User: The target is a DUF1798 family protein from Bacillales: MTLYQQTTALLEVCEGCLTRFFTMREQAAVPDFFTDVKPFADEWQPQVNDWAQAATAWLADHPQKYMHAVQIESAKEGLNQVIVQSFYKETSKKRFTDTVFAARYTLNSLQKLLEVQ
The starting binder is a nanobody: EVQLVESGGGLVQTGDSLRLSCAASGSIDEILYMAWFRQAPGKQRELVARVFGSGLINYADFAKVRFTISRDTAKQTVYLQMSSLRPEDTAVYYCAVRTGLHTYWGQGTQVTVSS

In silico complex, binder last:
Amino acid sequence: MTLYQQTTALLEVCEGCLTRFFTMREQAAVPDFFTDVKPFADEWQPQVNDWAQAATAWLADHPQKYMHAVQIESAKEGLNQVIVQSFYKETSKKRFTDTVFAARYTLNSLQKLLEVQ
Amino acid sequence: EVQLVESGGGLVQTGDSLRLSCAASGSIDEILYMAWFRQAPGKQRELVARVFGSGLINYADFAKVRFTISRDTAKQTVYLQMSSLRPEDTAVYYCAVRTGLHTYWGQGTQVTVSS
Repeated sequence: MTLYQQTTALLEVCEGCLTRFFTMREQAAVPDFFTDVKPFADEWQPQVNDWAQAATAWLADHPQKYMHAVQIESAKEGLNQVIVQSFYKETSKKRFTDTVFAARYTLNSLQKLLEVQ
Repeated sequence: EVQLVESGGGLVQTGDSLRLSCAASGSIDEILYMAWFRQAPGKQRELVARVFGSGLINYADFAKVRFTISRDTAKQTVYLQMSSLRPEDTAVYYCAVRTGLHTYWGQGTQVTVSS
């Protein structure tokens, strides 16, 4: 999978997590850790980590004025939190949405840089 | 809940084509993606292809030339067209549907490619 495909897939996951968070709150739903949370986290957290490694390597080969490895690391940490936090209606709405929007901004910014290639 | 019905597996010869289908039924909320995975003897389950609700498609590197995933959204059905099959494609092929909360798996369908 190319870095562009990885970045675009994580943008889809961000939208899915955002929708899930508000659905869980609207329905006052309670997830099952072993059937809901763990399988999703086990699927996507390795892909977030692989993305961050590939994106950092790409930036090392393609220096940018306004994007550096620190933004990638912040997005990696935020995505890894959001993947789990999106299941739990008890997570602060402000903290959750701020984290998703920051990660989505970094993903969108990288996607645009990759499209210029 | 979501139920998956797979079909189309079987025994074929090298170079043959095969089309797998998977119909999803039941109460389906938001679908993040529909996908095909495979598991060969002694190997871990691996992604073959997935299609997101947006229409974005991902292929594994081994699949991107020879295999095509497609979706009929009206029938909630996902297909895998497999062409130029090789013995190394021998595996159990699993349909998967990822919703907001769950990943649902089919029972798997065996694809066997003889020399």
Where do they meet?

Reply: On a mostly helical face of the target. The binder's CDR2 lies against target Met1, Thr8, Ala9, Glu12 and Trp44, both CDR1 and CDR2 reach target Glu43, and CDR3 covers target Arg20, Met24, Asp36, Phe40 and Phe87. Numbering runs sequentially along each chain, without an antibody scheme. All structures and binding changes here are computed, not measured.

User: What do the binder swaps p.Arg50Ile and p.Ser54Gln do?

Reply: They give a far poorer predicted binder. In CDR2, Arg50 starts with a salt bridge to target Glu43, packing against Trp44 and a hydrogen bond to Gln47, while binder Ser54 hydrogen-bonds to target Glu12. The variant cannot be placed reliably, and neither swap can be blamed alone.

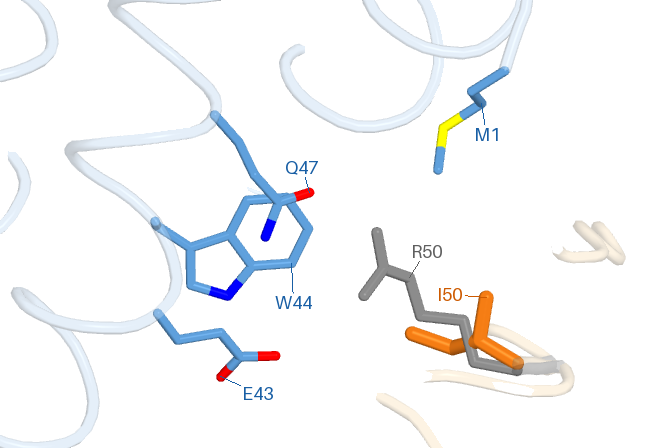
The p.Arg50Ile swap overlaid on the earlier pose, old side chain gray and new orange, with target Glu43, Trp44 and Gln47 in blue. The close-ups each come from a single predicted structure, whose polar contacts are dashed; the text counts only contacts that most of the models share.

User: What about p.Asn58Gln?

Reply: Predicted binding is about the same. Either amide at this CDR2 position rests against target Met1, so the start remains the working design.

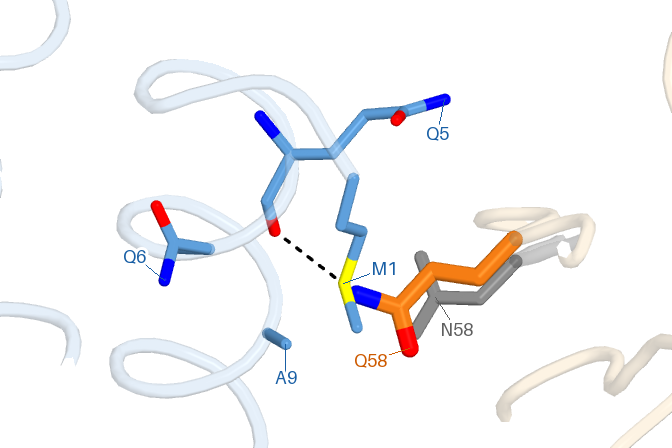
The p.Asn58Gln swap beside target Met1, Gln5 and Ala9.

User: And p.Asn58Met?

Reply: It also performs about equally in silico and is not kept. Methionine touches target Ala9 as well as Met1, and binder Leu56 also reaches Ala9, but binder Glu30 leaves target Thr19.

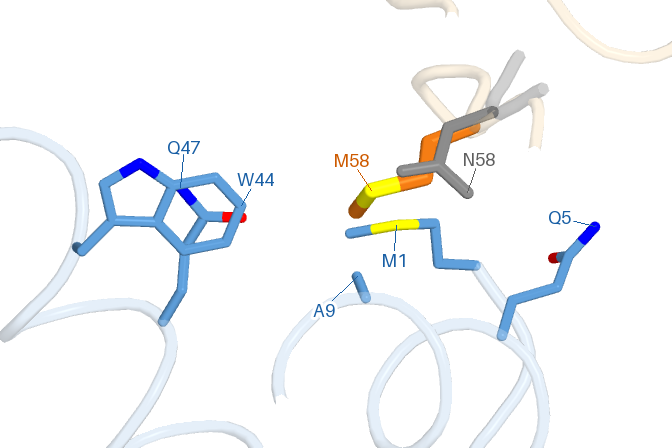
The p.Asn58Met swap near target Met1, Gln5 and Ala9.

User: How does p.Phe52Gly fare?

Reply: It is expected to be a much weaker binder. The CDR2 ring lies against target Ala9, Glu12 and Trp44. Glycine probably leaves that space empty, and no dependable pose emerges.

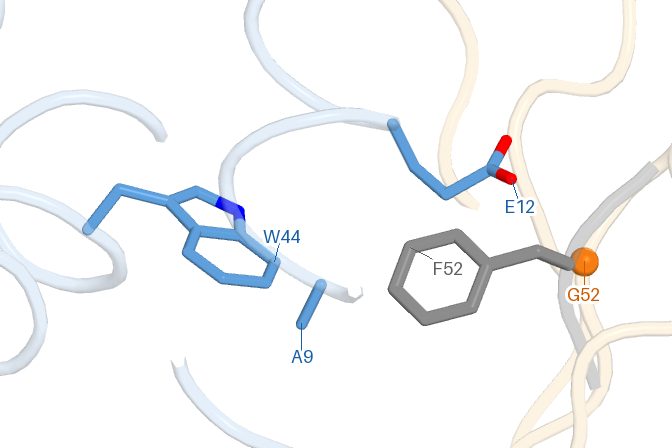
The p.Phe52Gly swap overlaid near target Ala9, Glu12 and Trp44.

User: And p.Tyr33Met with p.Arg98Gly?

Reply: The pair underperforms badly in silico. Tyr33 in CDR1 hydrogen-bonds to target Glu43, and Arg98 in CDR3 leans on target Phe40, close to the similarly charged Arg20. With both replaced, the binder's placement is uncertain.

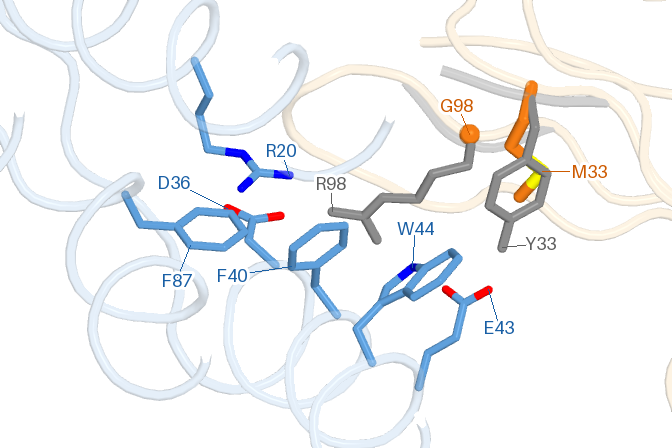
Swaps p.Tyr33Met and p.Arg98Gly overlaid near target Arg20, Phe40 and Glu43.

User: What about p.Leu56Val?

Reply: This is a far better predicted binder and becomes the working design. Valine keeps leucine's contact with target Thr8 and adds Glu12. Its shorter, branched side chain may seat CDR2 more snugly against the helix.

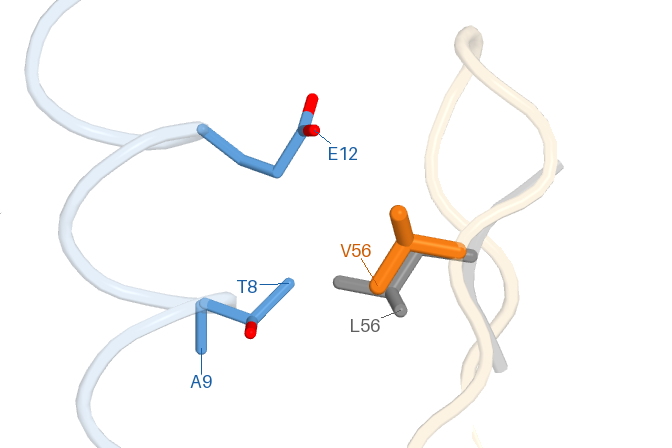
The p.Leu56Val swap beside target Thr8, Ala9 and Glu12.

User: And p.Arg98Leu with p.His102Asn?

Reply: That design is expected to bind much more weakly. It replaces the CDR3 side chains that touch target Phe40 and hydrogen-bond to target Asp36. Without a trustworthy pose, the new contacts are unknown.

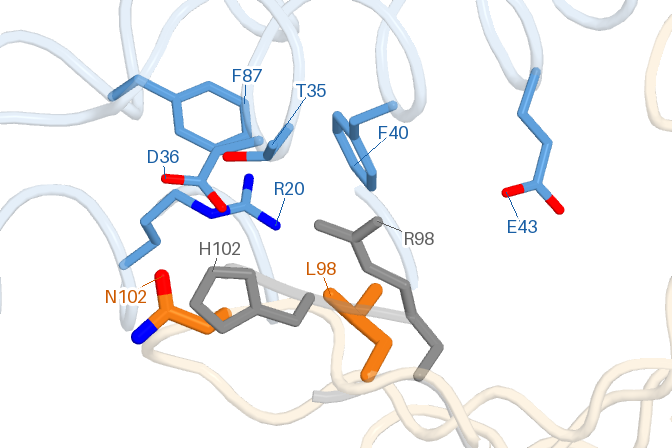
Swaps p.Arg98Leu and p.His102Asn near target Arg20, Asp36 and Phe40.

User: What does p.Arg50Asn do?

Reply: It makes a far poorer predicted binder. Asparagine hydrogen-bonds to target Glu43 but gives up Trp44 and Gln47. The binder shifts, gaining contacts elsewhere while its Leu101 loses target Asp36 and Phe87. Arginine's reach seems to matter.

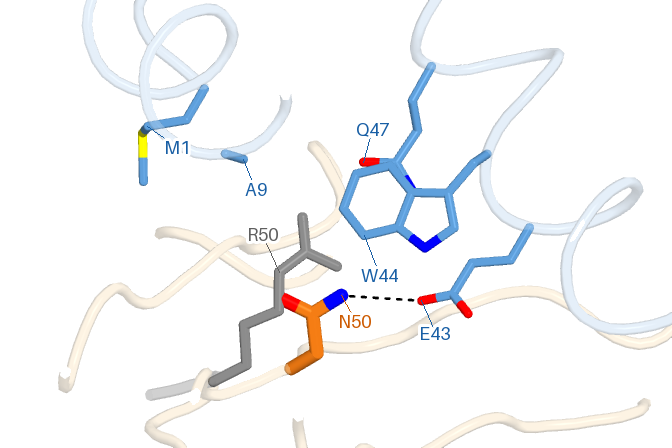
The p.Arg50Asn swap with target Glu43, Trp44 and Gln47.

User: How about p.Glu30His with p.Phe52Lys?

Reply: They underperform heavily in silico. In the working design, CDR1's Glu30 touches target Thr19 and hydrogen-bonds to Thr23. The variant has no reliable placement. Lysine may be a poor substitute for a ring beside target Trp44, but its effect is not isolated.

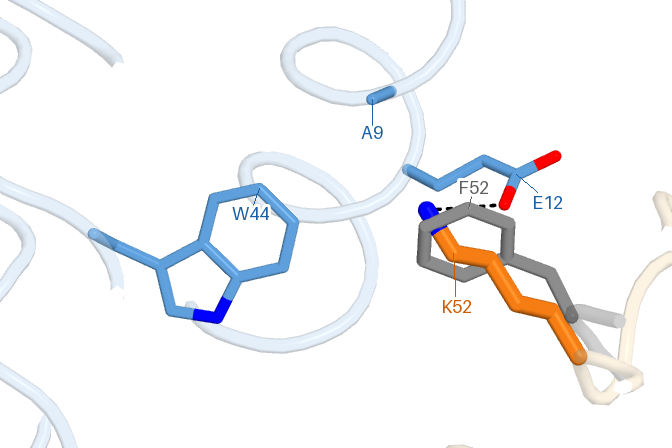
The p.Phe52Lys swap beside target Ala9, Glu12 and Trp44.

User: And p.Arg50Val?

Reply: A much weaker binder is expected. No clear pose results. Valine's side chain cannot hydrogen-bond to target Gln47 and is probably too short to cover Trp44 as arginine does.

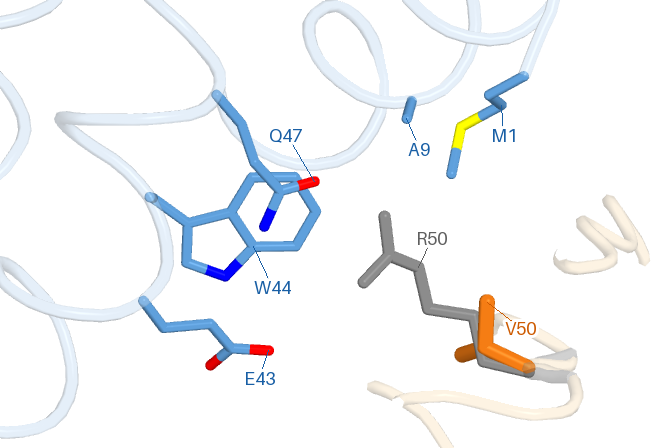
The p.Arg50Val swap overlaid near target Glu43, Trp44 and Gln47.

User: What of p.Tyr33His, p.Ser54Gln and p.Val56Tyr?

Reply: Together they give a far poorer predicted binder. Small Ser54 and Val56 both meet target Glu12, so larger residues might crowd it, while histidine might miss tyrosine's bond to target Glu43. The structure is too uncertain to tell.

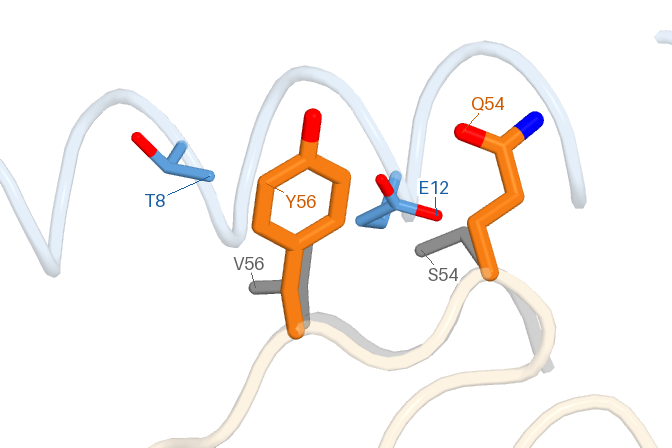
Swaps p.Ser54Gln and p.Val56Tyr overlaid near target Thr8 and Glu12.

User: And p.Glu30Arg, p.Asn58Ile and p.Arg98Phe?

Reply: This design underperforms by a wide margin in silico. Ile58 adds target Gln5 and Ala9, and Phe98 retains target Phe40, but Arg30 loses the hydrogen bond to target Thr23. Binder Arg50 also releases target Gln47, and binder Val56 leaves target Glu12. No single cause is established.

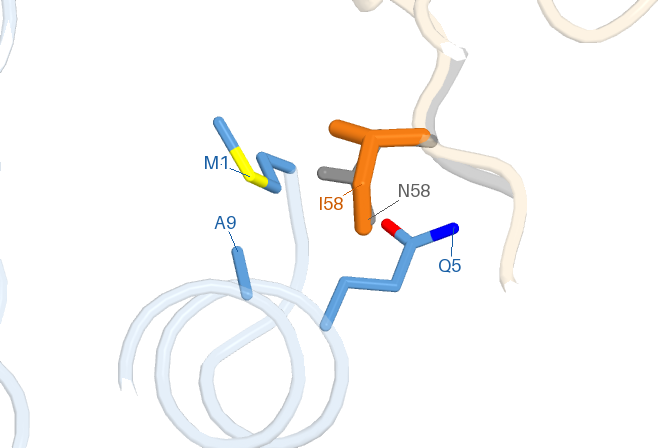
The p.Asn58Ile swap with target Met1, Gln5 and Ala9.

User: How do p.Tyr33Phe, p.Arg50Trp and p.Phe52Gly fare?

Reply: They are expected to weaken binding greatly. The hydroxyl that bonds to target Glu43 goes, along with the arginine and ring that lie against target Trp44, and the binder finds no convincing position.

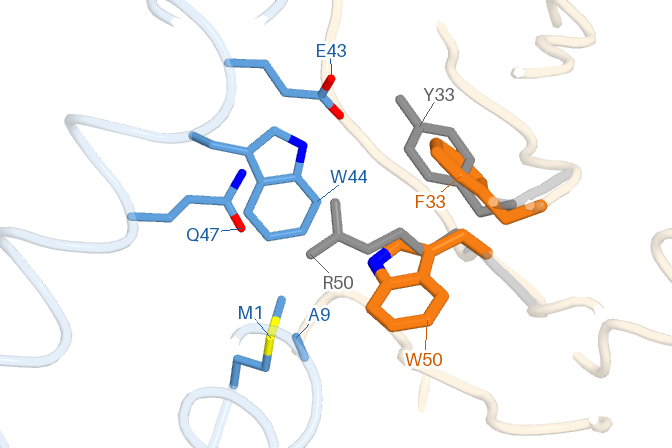
Swaps p.Tyr33Phe and p.Arg50Trp overlaid near target Glu43, Trp44 and Gln47.

User: What about p.Asn58Phe with p.Leu101Gly?

Reply: It is a much poorer predicted binder. Glycine removes the CDR3 side chain covering target Met24, Asp36 and Phe87, and phenylalanine adds bulk by target Met1. Either could contribute, and the pose is unresolved.

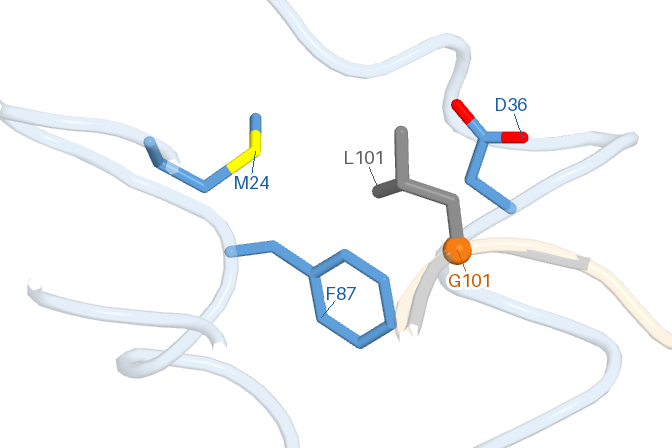
The p.Leu101Gly swap overlaid near target Met24, Asp36 and Phe87.

User: And p.Phe52His, p.Ser54Arg and p.Gly100Glu?

Reply: These underperform severely in silico. Binder Phe52 and Ser54 meet target Glu12, and the backbone of binder Gly100 bonds to target Arg20. The new charges look complementary to those partners, yet no credible pose supports such pairing.

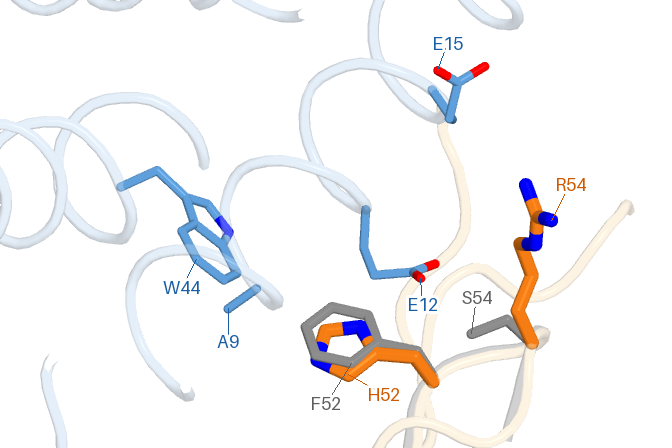
Swaps p.Phe52His and p.Ser54Arg overlaid near target Glu12, Glu15 and Trp44.

User: What about p.Asn58Ile with p.Gly100Leu?

Reply: This outperforms the working design in silico and takes its place. Ile58 extends from target Met1 to Gln5 and Ala9. In CDR3, Leu100 keeps the backbone bond while packing against target Thr19, Arg20 and Thr23. The added packing plausibly outweighs binder Arg50's lost bond to target Gln47, though the credit cannot be divided.

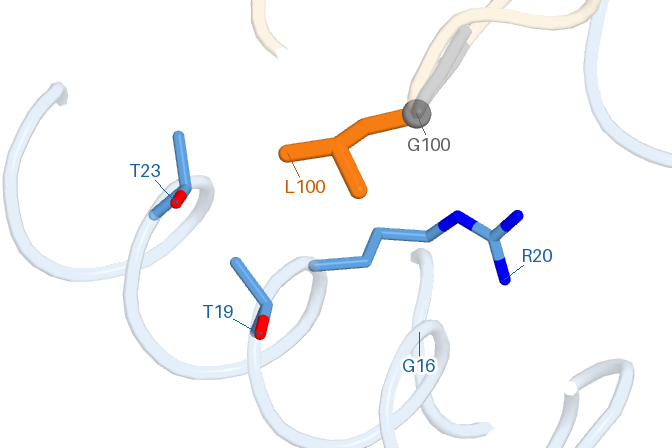
The p.Gly100Leu swap beside target Thr19, Arg20 and Thr23.

User: And p.Phe52Leu with p.Arg98Gln?

Reply: The result is a far poorer predicted binder. Gln98 keeps target Phe40 and trades a bond to Asp36's backbone for bonds to Glu43 and Trp44. Binder Leu52, however, misses target Trp44, and binder Val56 and Ile58 lose contacts too, suggesting looser CDR2 packing.

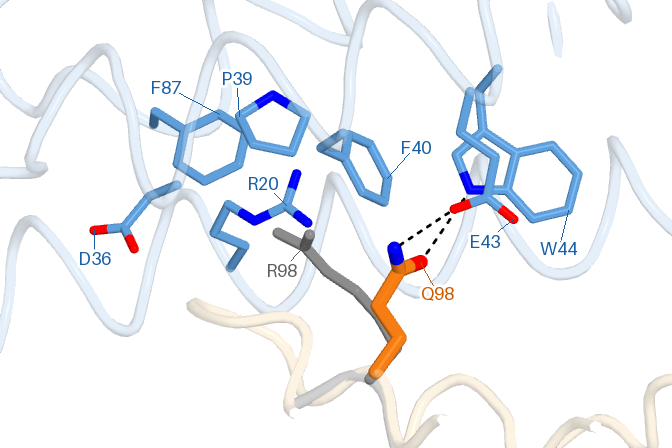
The p.Arg98Gln swap with target Phe40, Glu43 and Trp44.

User: How about p.Ile28Leu, p.Ile57Thr and p.Arg98Phe?

Reply: This design is expected to be a stronger binder, and all three swaps are kept. Positions 28 in CDR1 and 57 in CDR2 make no lasting target contact before or after. Phe98 lies against target Phe40 and Glu43 and removes a positive charge near Arg20, which may help, though the swap is not tested alone. Binder Phe52 gains target Val13, while binder Tyr33 loses its bond to target Glu43. Ile58 and Phe98 also appear in the poorer design containing Arg30, which points to that arginine or the different background.

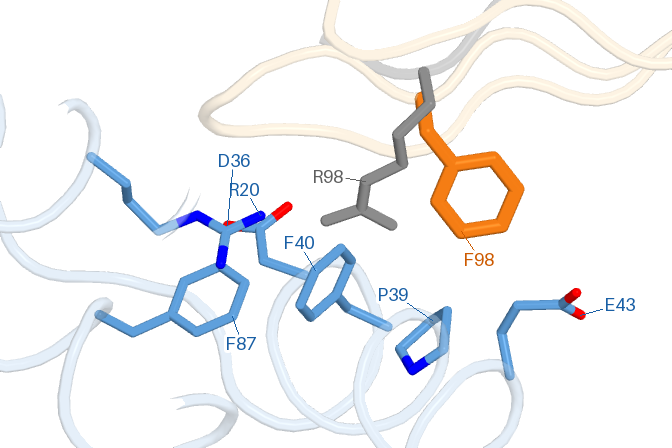
The p.Arg98Phe swap near target Arg20, Phe40 and Glu43.

User: Which design is best overall?

Reply: That one, a far better predicted binder than the start. It carries p.Ile28Leu, p.Leu56Val, p.Ile57Thr, p.Asn58Ile, p.Arg98Phe and p.Gly100Leu: EVQLVESGGGLVQTGDSLRLSCAASGSLDEILYMAWFRQAPGKQRELVARVFGSGVTIYADFAKVRFTISRDTAKQTVYLQMSSLRPEDTAVYYCAVFTLLHTYWGQGTQVTVSS

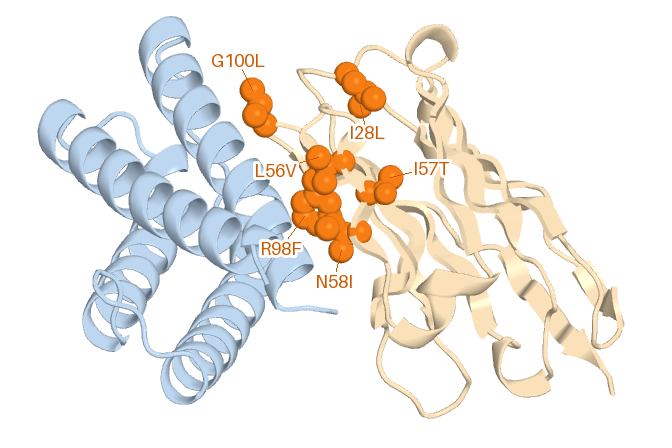
The whole final complex, target pale blue and binder pale orange, with side chains that differ from the start as orange spheres.

User: What does this target want from a binder?

Reply: The predictions favor a core around target Trp44, made of the binder's Tyr33, aromatic Phe52 and long, positive Arg50, which also pairs with target Glu43. Beside target Glu12, they favor compact Val56 and a small hydrogen-bonding Ser54.

On evidence from combined swaps, they also favor hydrophobic binder residues around that core: Ile58 by target Met1 and Ala9, Phe98 on target Phe40, Leu100 by target Thr19 and Leu101 on target Met24. Binder His102 keeps a hydrogen bond to target Asp36.

The clearest things to avoid are shortening binder Arg50 and stripping away the Phe52 ring. Bulky residues at binder positions 54 and 56 also look unfavorable, though they are tested only alongside other swaps.